# Editing a minibinder against a Bacillus thuringiensis phage protein

Target, a phage protein from Bacillus thuringiensis: MQNTKEFTKFELTAEAGTQSYKGILKFQDLKSAMEYAYNRAWNLYGEAASNGQFPTIFDYYEKGMTYEEAIDAFTKSMRENVKYTAVPCE

Starting minibinder: HKRYAKLSSSVRKRFRELAEETYKAFLENGGKLKNMPEDQMKKLIKKLEDLLEENAEDIADGFDFDFEGMPTKKRLKKLMAYAHHFGYSPND

Backbone model:
């Protein structure tokens, strides 16, 4: 039985508002590829929010939310408004 | 390999600490971002950017850290999103 730790190519996508990313990168496994795609989605969401497409963390603070409430609200909004994929490819 | 390596718990804690420092400065200025002094925002931005740059090799393959020409408030908003992400693990 042969077990290699060779990296596999994945086609990655991420979207948040008008922000998008698409790339082909190598990862050890699907979990690593998905974590990367999620990081890209988070980055895109931060950019979109700073451009006014979604509330920033400061907008939640200014609505009177506590530090932790604002974190939860920002994170929930990000999860509801992003899409990301990682699919093995040639 | 480092392309997909996660940041260490100590580095994540530093991001949390900078996010909390930024929040405290925000409160000291009446809870309004528009009231934060430019020089205070620039000091916080420098700390956040330095921490990102110090750890860029652990996350750099997937990130574009181009902040050139960005207005100070927009830069702080974006960096706080990063600090939030890196300091608080997205779980489950």
């Amino acid at each position: 039985m042969q077990n290699t730790k060779e990296f596999t190519k994945f086609e990655l996508t991420a979207e948040a508002g008008t922000q998008s990313y698409k790339g082909i990168l190598k990862f050890q496994d699907l979990k690593s590829a998905m974590e990367y795609a999620y990081n890209r989605a988070w980055n895109l969401y931060g950019e979109a929010a700073s451009n006014g497409q979604f509330p920033t963390i400061f907008d939640y603070y200014e609505k009177g939310m506590t530090y932790e409430e604002a974190i939860d609200a920002f994170t929930k909004s990000m999860r509801e408004n992003v899409k990301y994929t990682a699919v093995p490819c040639e | 390999h480092k392309r997909y390596a996660k940041l260490s718990s100590s580095v994540r804690k530093r991001f949390r600490e900078l996010a909390e420092e930024t929040y405290k400065a925000f409160l000291e200025n009446g809870g309004k971002l528009k009231n934060m002094p430019e020089d205070q925002m620039k000091k916080l931005i420098k700390k956040l950017e330095d921490l990102l740059e110090e750890n860029a090799e652990d996350i750099a393959d997937g990130f574009d850290f181009d902040f050139e020409g960005m207005p100070t408030k927009k830069r702080l908003k974006k960096l706080m999103a990063y600090a939030h992400h890196f300091g608080y693990s997205p779980n489950d």

All structures and binding effects here are computed predictions, not measurements.

## p.Met80Leu and p.His85Ile

With p.Met80Leu and p.His85Ile, the design ranks worse than its parent, the starting sequence, and is dropped. Both sites lie in the binder's third helix. Leu80 keeps methionine's packing against target Ile57 and Phe58. Ile85 still meets target Trp42 but loses histidine's contact with Tyr38 and hydrogen bond to Asn39, making it the likelier, though unproven, culprit.

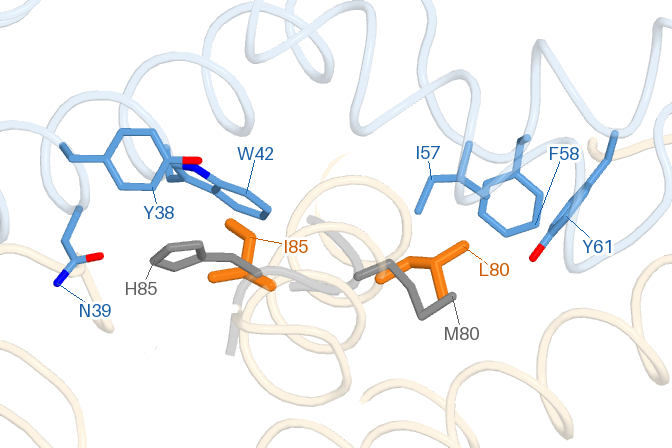
Binder p.His85Ile and p.Met80Leu (old side chains gray, new orange) are shown with target Tyr38, Asn39, Trp42, Ile57 and Phe58 (blue). Dashes in these pictures mark polar contacts in a single prediction; some don't hold up in repeat predictions, and the text doesn't count them.

## p.Tyr23Glu and p.His84Asp

Combining p.Tyr23Glu and p.His84Asp is predicted to be strongly deleterious. Glu23, in the first helix, still lies against target Tyr61 and Tyr67. Asp84, in the third, keeps target Ile71 and gains Ile57, but loses Trp42 and the hydrogen bond to Thr75. Both edits put a negative charge against largely nonpolar surface, where shedding water is probably costly.

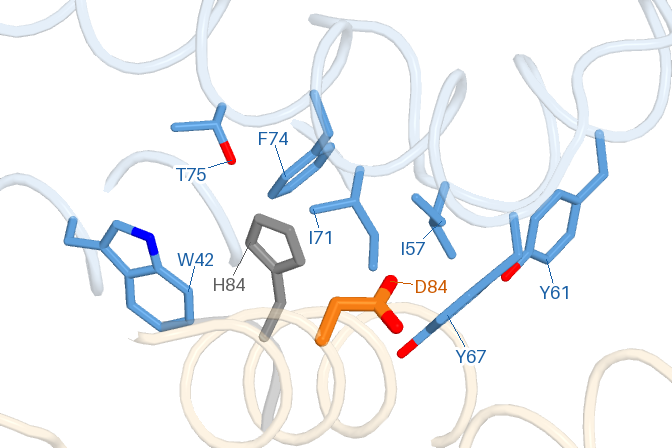
Binder p.His84Asp is shown with target Trp42, Ile57, Ile71 and Thr75.

## p.Phe26Gln and p.Lys78Arg

The design carrying p.Phe26Gln and p.Lys78Arg scores far below the parent. It cannot be placed reliably on the target, so its contacts are unknown. In the parent, first-helix Phe26 rests against target Phe58, Tyr61 and Glu62, while third-helix Lys78 forms a salt bridge with Glu47. Arginine preserves that charge, so replacing the ring with a polar amide seems the greater disruption.

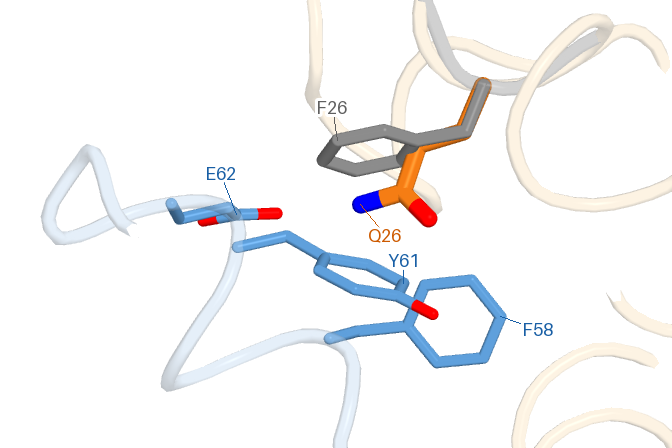
Binder p.Phe26Gln, overlaid on the parent's pose, is shown with target Phe58, Tyr61 and Glu62.

## p.Tyr4Glu and p.Ala81Val

Together, p.Tyr4Glu and p.Ala81Val give a poorer predicted binder. Tyr4, in the N-terminal loop, only grazes the target, and glutamate finds no lasting partner. Third-helix Ala81 packs against target Phe74 and makes a backbone hydrogen bond to Trp42. Valine loses that bond while fitting against Trp42, Gly46 and Phe74. Binder Phe63 and Tyr82 also stop packing against target Asn43, suggesting that the extra bulk displaces neighbours.

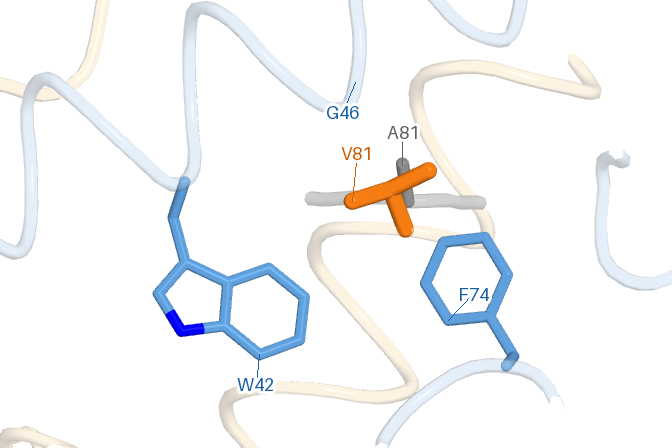
Binder p.Ala81Val is shown with target Trp42, Gly46 and Phe74.

## p.Lys74Gln and p.His85Phe

With p.Lys74Gln and p.His85Phe, the modelled interaction gets stronger, and both edits pass into the new parent. Gln74, in the third helix, gives up lysine's salt bridge to target Glu47 but retains the Ser50 contact and the hydrogen bond to Asn51. Phe85 trades histidine's hydrogen bond for packing across target Tyr38, Asn39 and Trp42, and binder Phe63 now reaches Trp42 too. A larger, less polar ring plausibly suits this aromatic patch, although neither edit can take the credit alone.

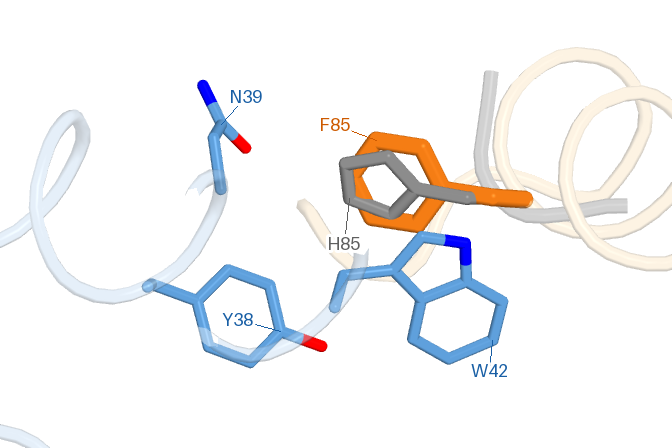
Binder p.His85Phe is shown with target Tyr38, Asn39 and Trp42.

## p.Phe85Leu

On its own, p.Phe85Leu ranks worse than the new parent. Leucine holds on to target Trp42 but misses Tyr38 and Asn39, and binder Phe63 loses Trp42. Isoleucine showed the same limited reach earlier. Hydrophobicity alone therefore seems insufficient here, and the breadth of a flat ring probably matters.

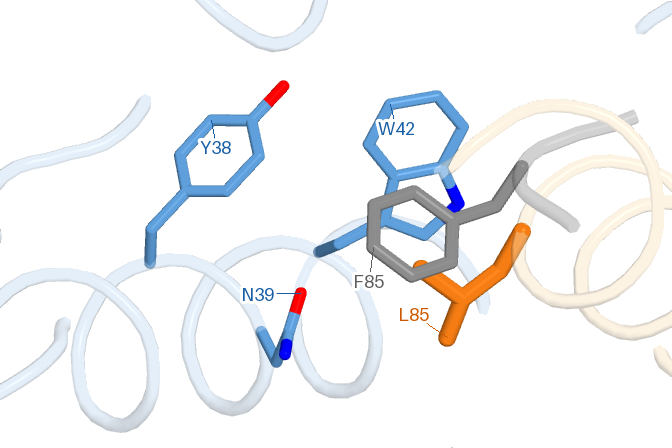
Binder p.Phe85Leu is shown with target Tyr38, Asn39 and Trp42.

## p.Asp64Phe and p.Met80Ala

The modelled interaction gets much weaker with p.Asp64Phe and p.Met80Ala. Asp64, in the loop before the third helix, makes a backbone hydrogen bond to target Asn43 and sits near the like-charged Glu47. Phenylalanine makes no persistent contact there. Ala80 keeps target Phe58 but falls short of Ile57, so both sites give something up.

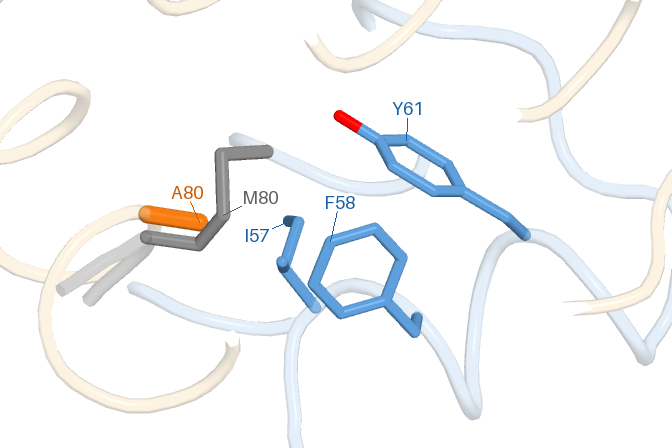
Binder p.Met80Ala is shown with target Ile57 and Phe58.

## p.Ala19Gly

The edit p.Ala19Gly is predicted to be deleterious. Both residues merely brush target Tyr67 from the first helix, so local contacts explain little. Glycine's flexibility may destabilize the helix, and farther away binder Phe85 loses target Tyr38.

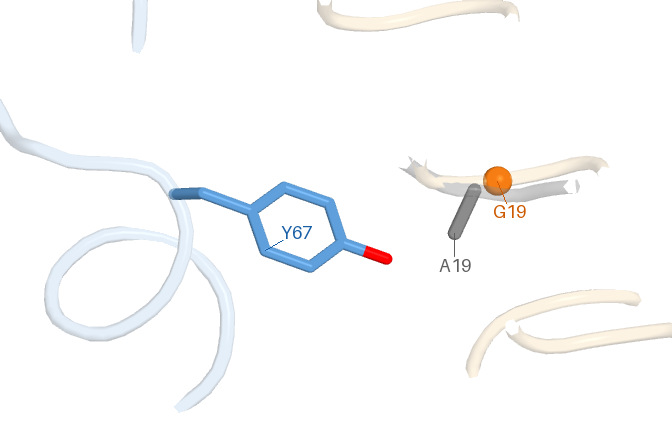
Binder p.Ala19Gly is shown with target Tyr67.

## p.Met80Ala

Alone, p.Met80Ala scores below the parent. Alanine again touches target Phe58 but not Ile57, suggesting that a longer nonpolar side chain is needed to fill this space. The drop is smaller than with p.Asp64Phe included, so that edit probably added a cost of its own.

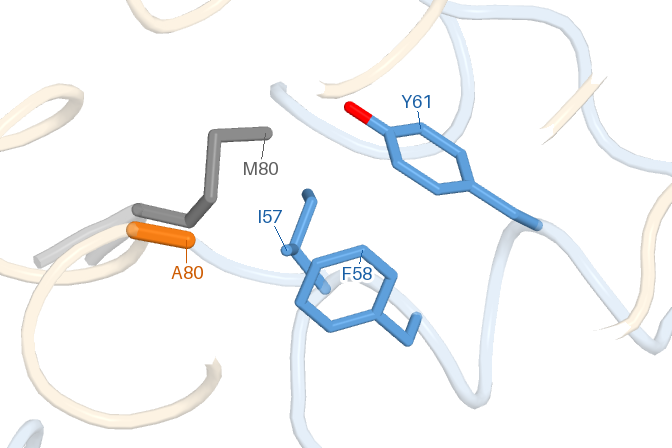
Binder p.Met80Ala is shown with target Ile57, Phe58 and Tyr61.

## p.Asp64Gln

The substitution p.Asp64Gln is predicted to be neutral and is not kept. Glutamine removes the negative charge near target Glu47, but loses the backbone hydrogen bond and only skims Asn43. The two effects may cancel, or the repulsion may never have mattered much.

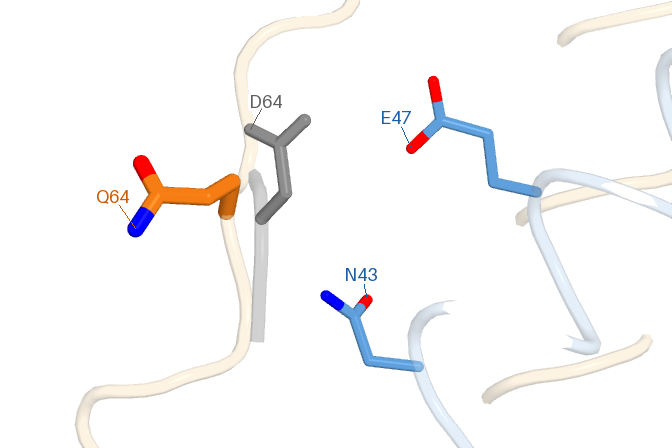
Binder p.Asp64Gln is shown with target Asn43 and Glu47.

## p.Phe26Ala and p.Phe63Leu

Pairing p.Phe26Ala with p.Phe63Leu gives a far poorer predicted binder. No trustworthy binding pose emerges. The parent's Phe26 covers target Phe58, Tyr61 and Glu62, and its loop residue Phe63 covers Asn39, Trp42 and Asn43. Removing both rings probably undermines separate anchors. Both designs lacking Phe26 have lost a reliable pose, though each carries another edit.

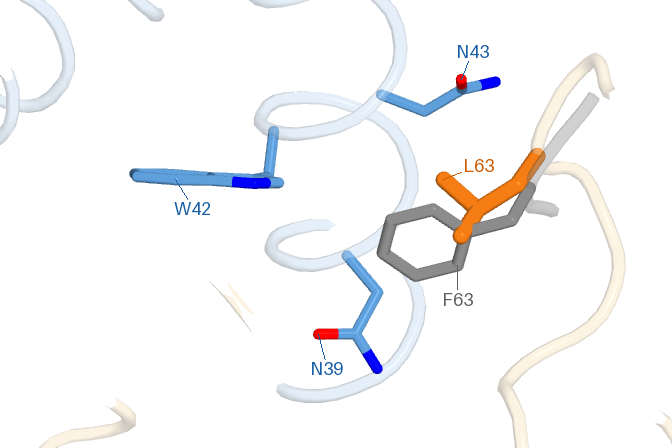
Binder p.Phe63Leu, overlaid on the parent's pose, is shown with target Asn39, Trp42 and Asn43.

## p.His1Leu and p.Gln74Ser

The design with p.His1Leu and p.Gln74Ser ranks worse. At the binder's N-terminus, leucine fails to keep histidine's contact with target Phe7. Ser74 hardly reaches target Ser50 and loses the hydrogen bond to Asn51. The longer lysine and glutamine both made that bond, so reach may matter, but either edit could be responsible.

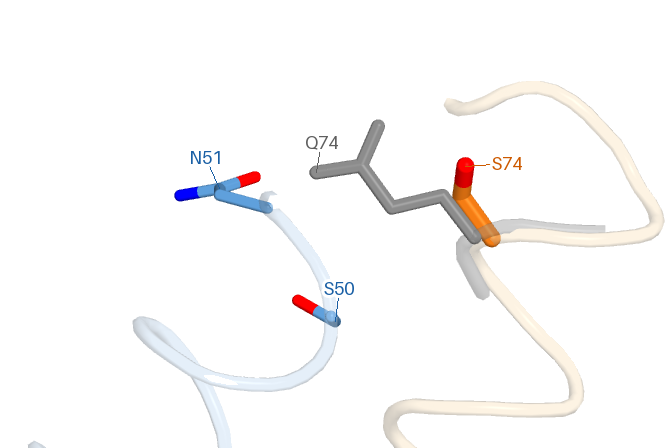
Binder p.Gln74Ser is shown with target Ser50 and Asn51.

## p.Lys32Arg

With p.Lys32Arg, the design scores about level with the parent, which stays. Both side chains are positive and make only glancing contact with target Glu62 from the loop after the first helix. A conservative swap at the rim apparently changes little.

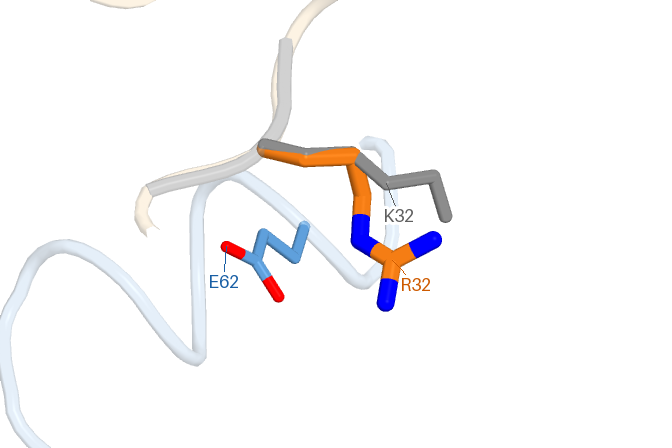
Binder p.Lys32Arg is shown with target Glu62.

## p.Ala60Lys and p.Ala81Lys

Introducing p.Ala60Lys and p.Ala81Lys makes the modelled interaction much weaker. Loop residue 60 loses its contact with target Tyr36. Lys81 leaves target Phe74, lies against Trp42 and Gly46, hydrogen-bonds to Asn43 and forms a salt bridge with Glu47. Those additions look attractive, but binder Thr22, Gly62 and Gln74 all lose contacts. As with valine, a larger residue at 81 may disturb the surrounding fit, though neither was tested alone.

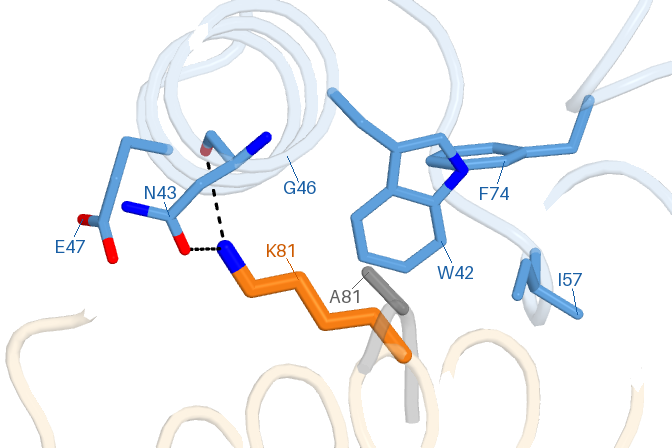
Binder p.Ala81Lys is shown with target Trp42, Asn43, Gly46, Glu47 and Phe74.

## p.Arg16Leu and p.Lys78Arg

The combination of p.Arg16Leu and p.Lys78Arg scores below the parent. First-helix position 16 stays at the fringe of target Tyr67. Lys78 is only loosely engaged in this parent, whereas arginine packs against target Glu47 and hydrogen-bonds to Ser50 and Asn51. However, binder Lys77 loses Ser50, Phe63 loses Trp42, and Tyr88 loses its hydrogen bond to Tyr67. These losses may outweigh the local gains.

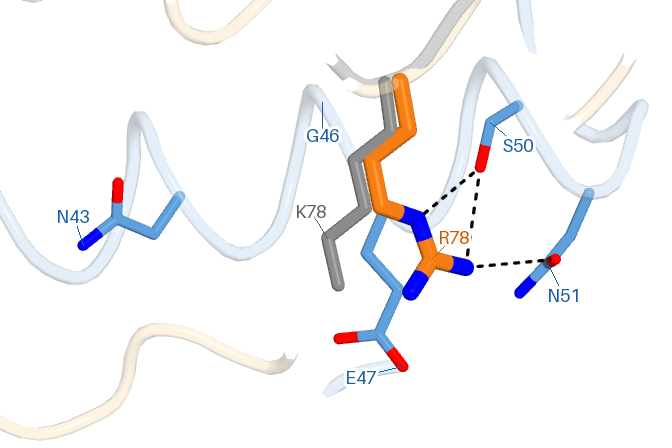
Binder p.Lys78Arg is shown with target Glu47, Ser50 and Asn51.

## p.Asp64Glu

The design with p.Asp64Glu ranks about the same as the parent and is set aside. The longer acid forms a salt bridge with target Arg40 in place of the backbone hydrogen bond to Asn43. Since aspartate, glutamine and glutamate fare alike, charge seems not to be decisive here.

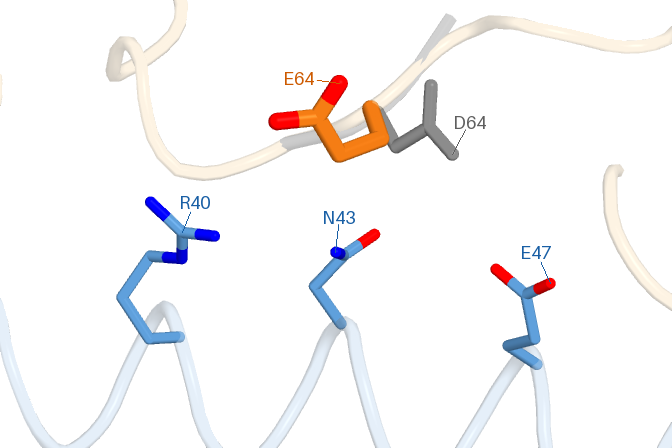
Binder p.Asp64Glu is shown with target Arg40, Asn43 and Glu47.

## p.Tyr23Met and p.Gly62Ala

Making p.Tyr23Met and p.Gly62Ala together is predicted to be deleterious. Met23 keeps target Tyr61 and Tyr67 and adds Phe58. In the loop, Ala62 packs against target Tyr36 but loses glycine's backbone hydrogen bonds to Arg40 and Asn43, while binder Asp61 picks up bonds to Tyr36 and Arg40. Binder Glu20 and Tyr88 also lose interactions with target Tyr67. The loop may need a backbone shape that glycine adopts more easily, or position 23 may need its ring.

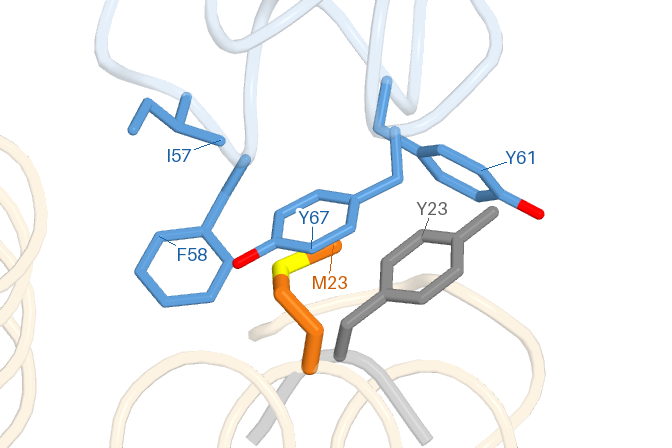
Binder p.Tyr23Met is shown with target Phe58, Tyr61 and Tyr67.

## p.Lys77Ser

The single edit p.Lys77Ser ranks far worse than the parent. From the third helix, lysine stretches across target Ser50, Thr56 and Phe58, whereas serine no longer reaches Ser50. Binder Gly62 and Phe63 also lose their hold on target Asn43, and Gln74 on Asn51. Lysine has no salt bridge here, so its long hydrocarbon stem probably matters by helping to seat the helix.

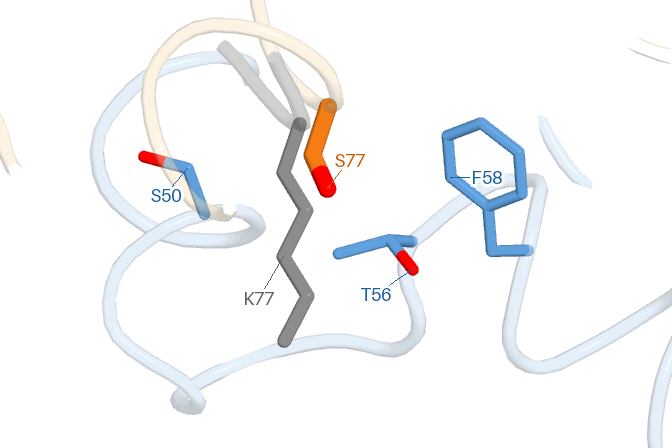
Binder p.Lys77Ser is shown with target Ser50, Thr56 and Phe58.

## p.Asp64Pro

The edit p.Asp64Pro is predicted to be beneficial and is carried forward. Proline packs against target Arg40 and Asn43 while preserving the backbone hydrogen bond to Asn43. Binder Gly62 gives up its bond to Asn43 but bonds backbone to backbone with Arg40, and Tyr82 gains a bond to the Asn43 backbone. Glutamine also removed the charge, without benefit, so the gain likely comes from proline's compact ring and its stiffening of the loop.

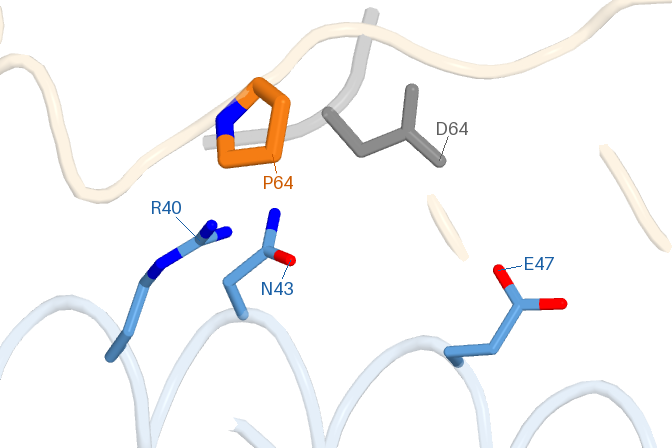
Binder p.Asp64Pro is shown with target Arg40, Asn43 and Glu47.

## The final design

The best design carries p.Asp64Pro, p.Lys74Gln and p.His85Phe. It is a better predicted binder than the start, with a confidently modelled interface.

Final sequence: HKRYAKLSSSVRKRFRELAEETYKAFLENGGKLKNMPEDQMKKLIKKLEDLLEENAEDIADGFPFDFEGMPTKQRLKKLMAYAHFFGYSPND

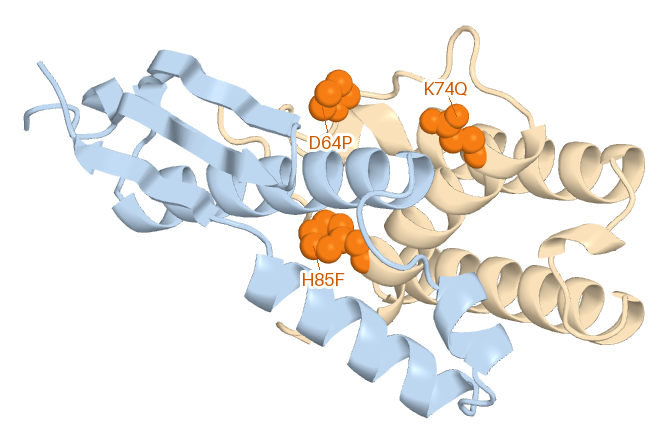
The final complex shows the target in pale blue, the binder in pale orange and the changed side chains as orange spheres.

## What this target wants from a binder

The predictions favor nonpolar coverage of two target patches. Around target Ile57, Phe58, Tyr61 and Tyr67, that means a long hydrophobic residue at binder position 80 and probably the rings of Tyr23 and Phe26. Around target Trp42, it means phenylalanine rather than leucine at 85, with Phe63 alongside. Binder His84 and Tyr88 extend the interface over target Ile71.

They also favor a long side chain at binder position 77, proline at 64 against target Arg40 and Asn43, and alanine over glycine at 19. Paired edits more tentatively support glycine at 62, a small residue at 81 facing target Phe74, and a polar residue at 74 that reaches target Asn51.

The predictions argue against acids on the nonpolar patches, shortened anchors and bulk at 81. A new salt bridge or hydrogen bond is no guarantee of improvement, particularly when neighbouring contacts are lost to make it.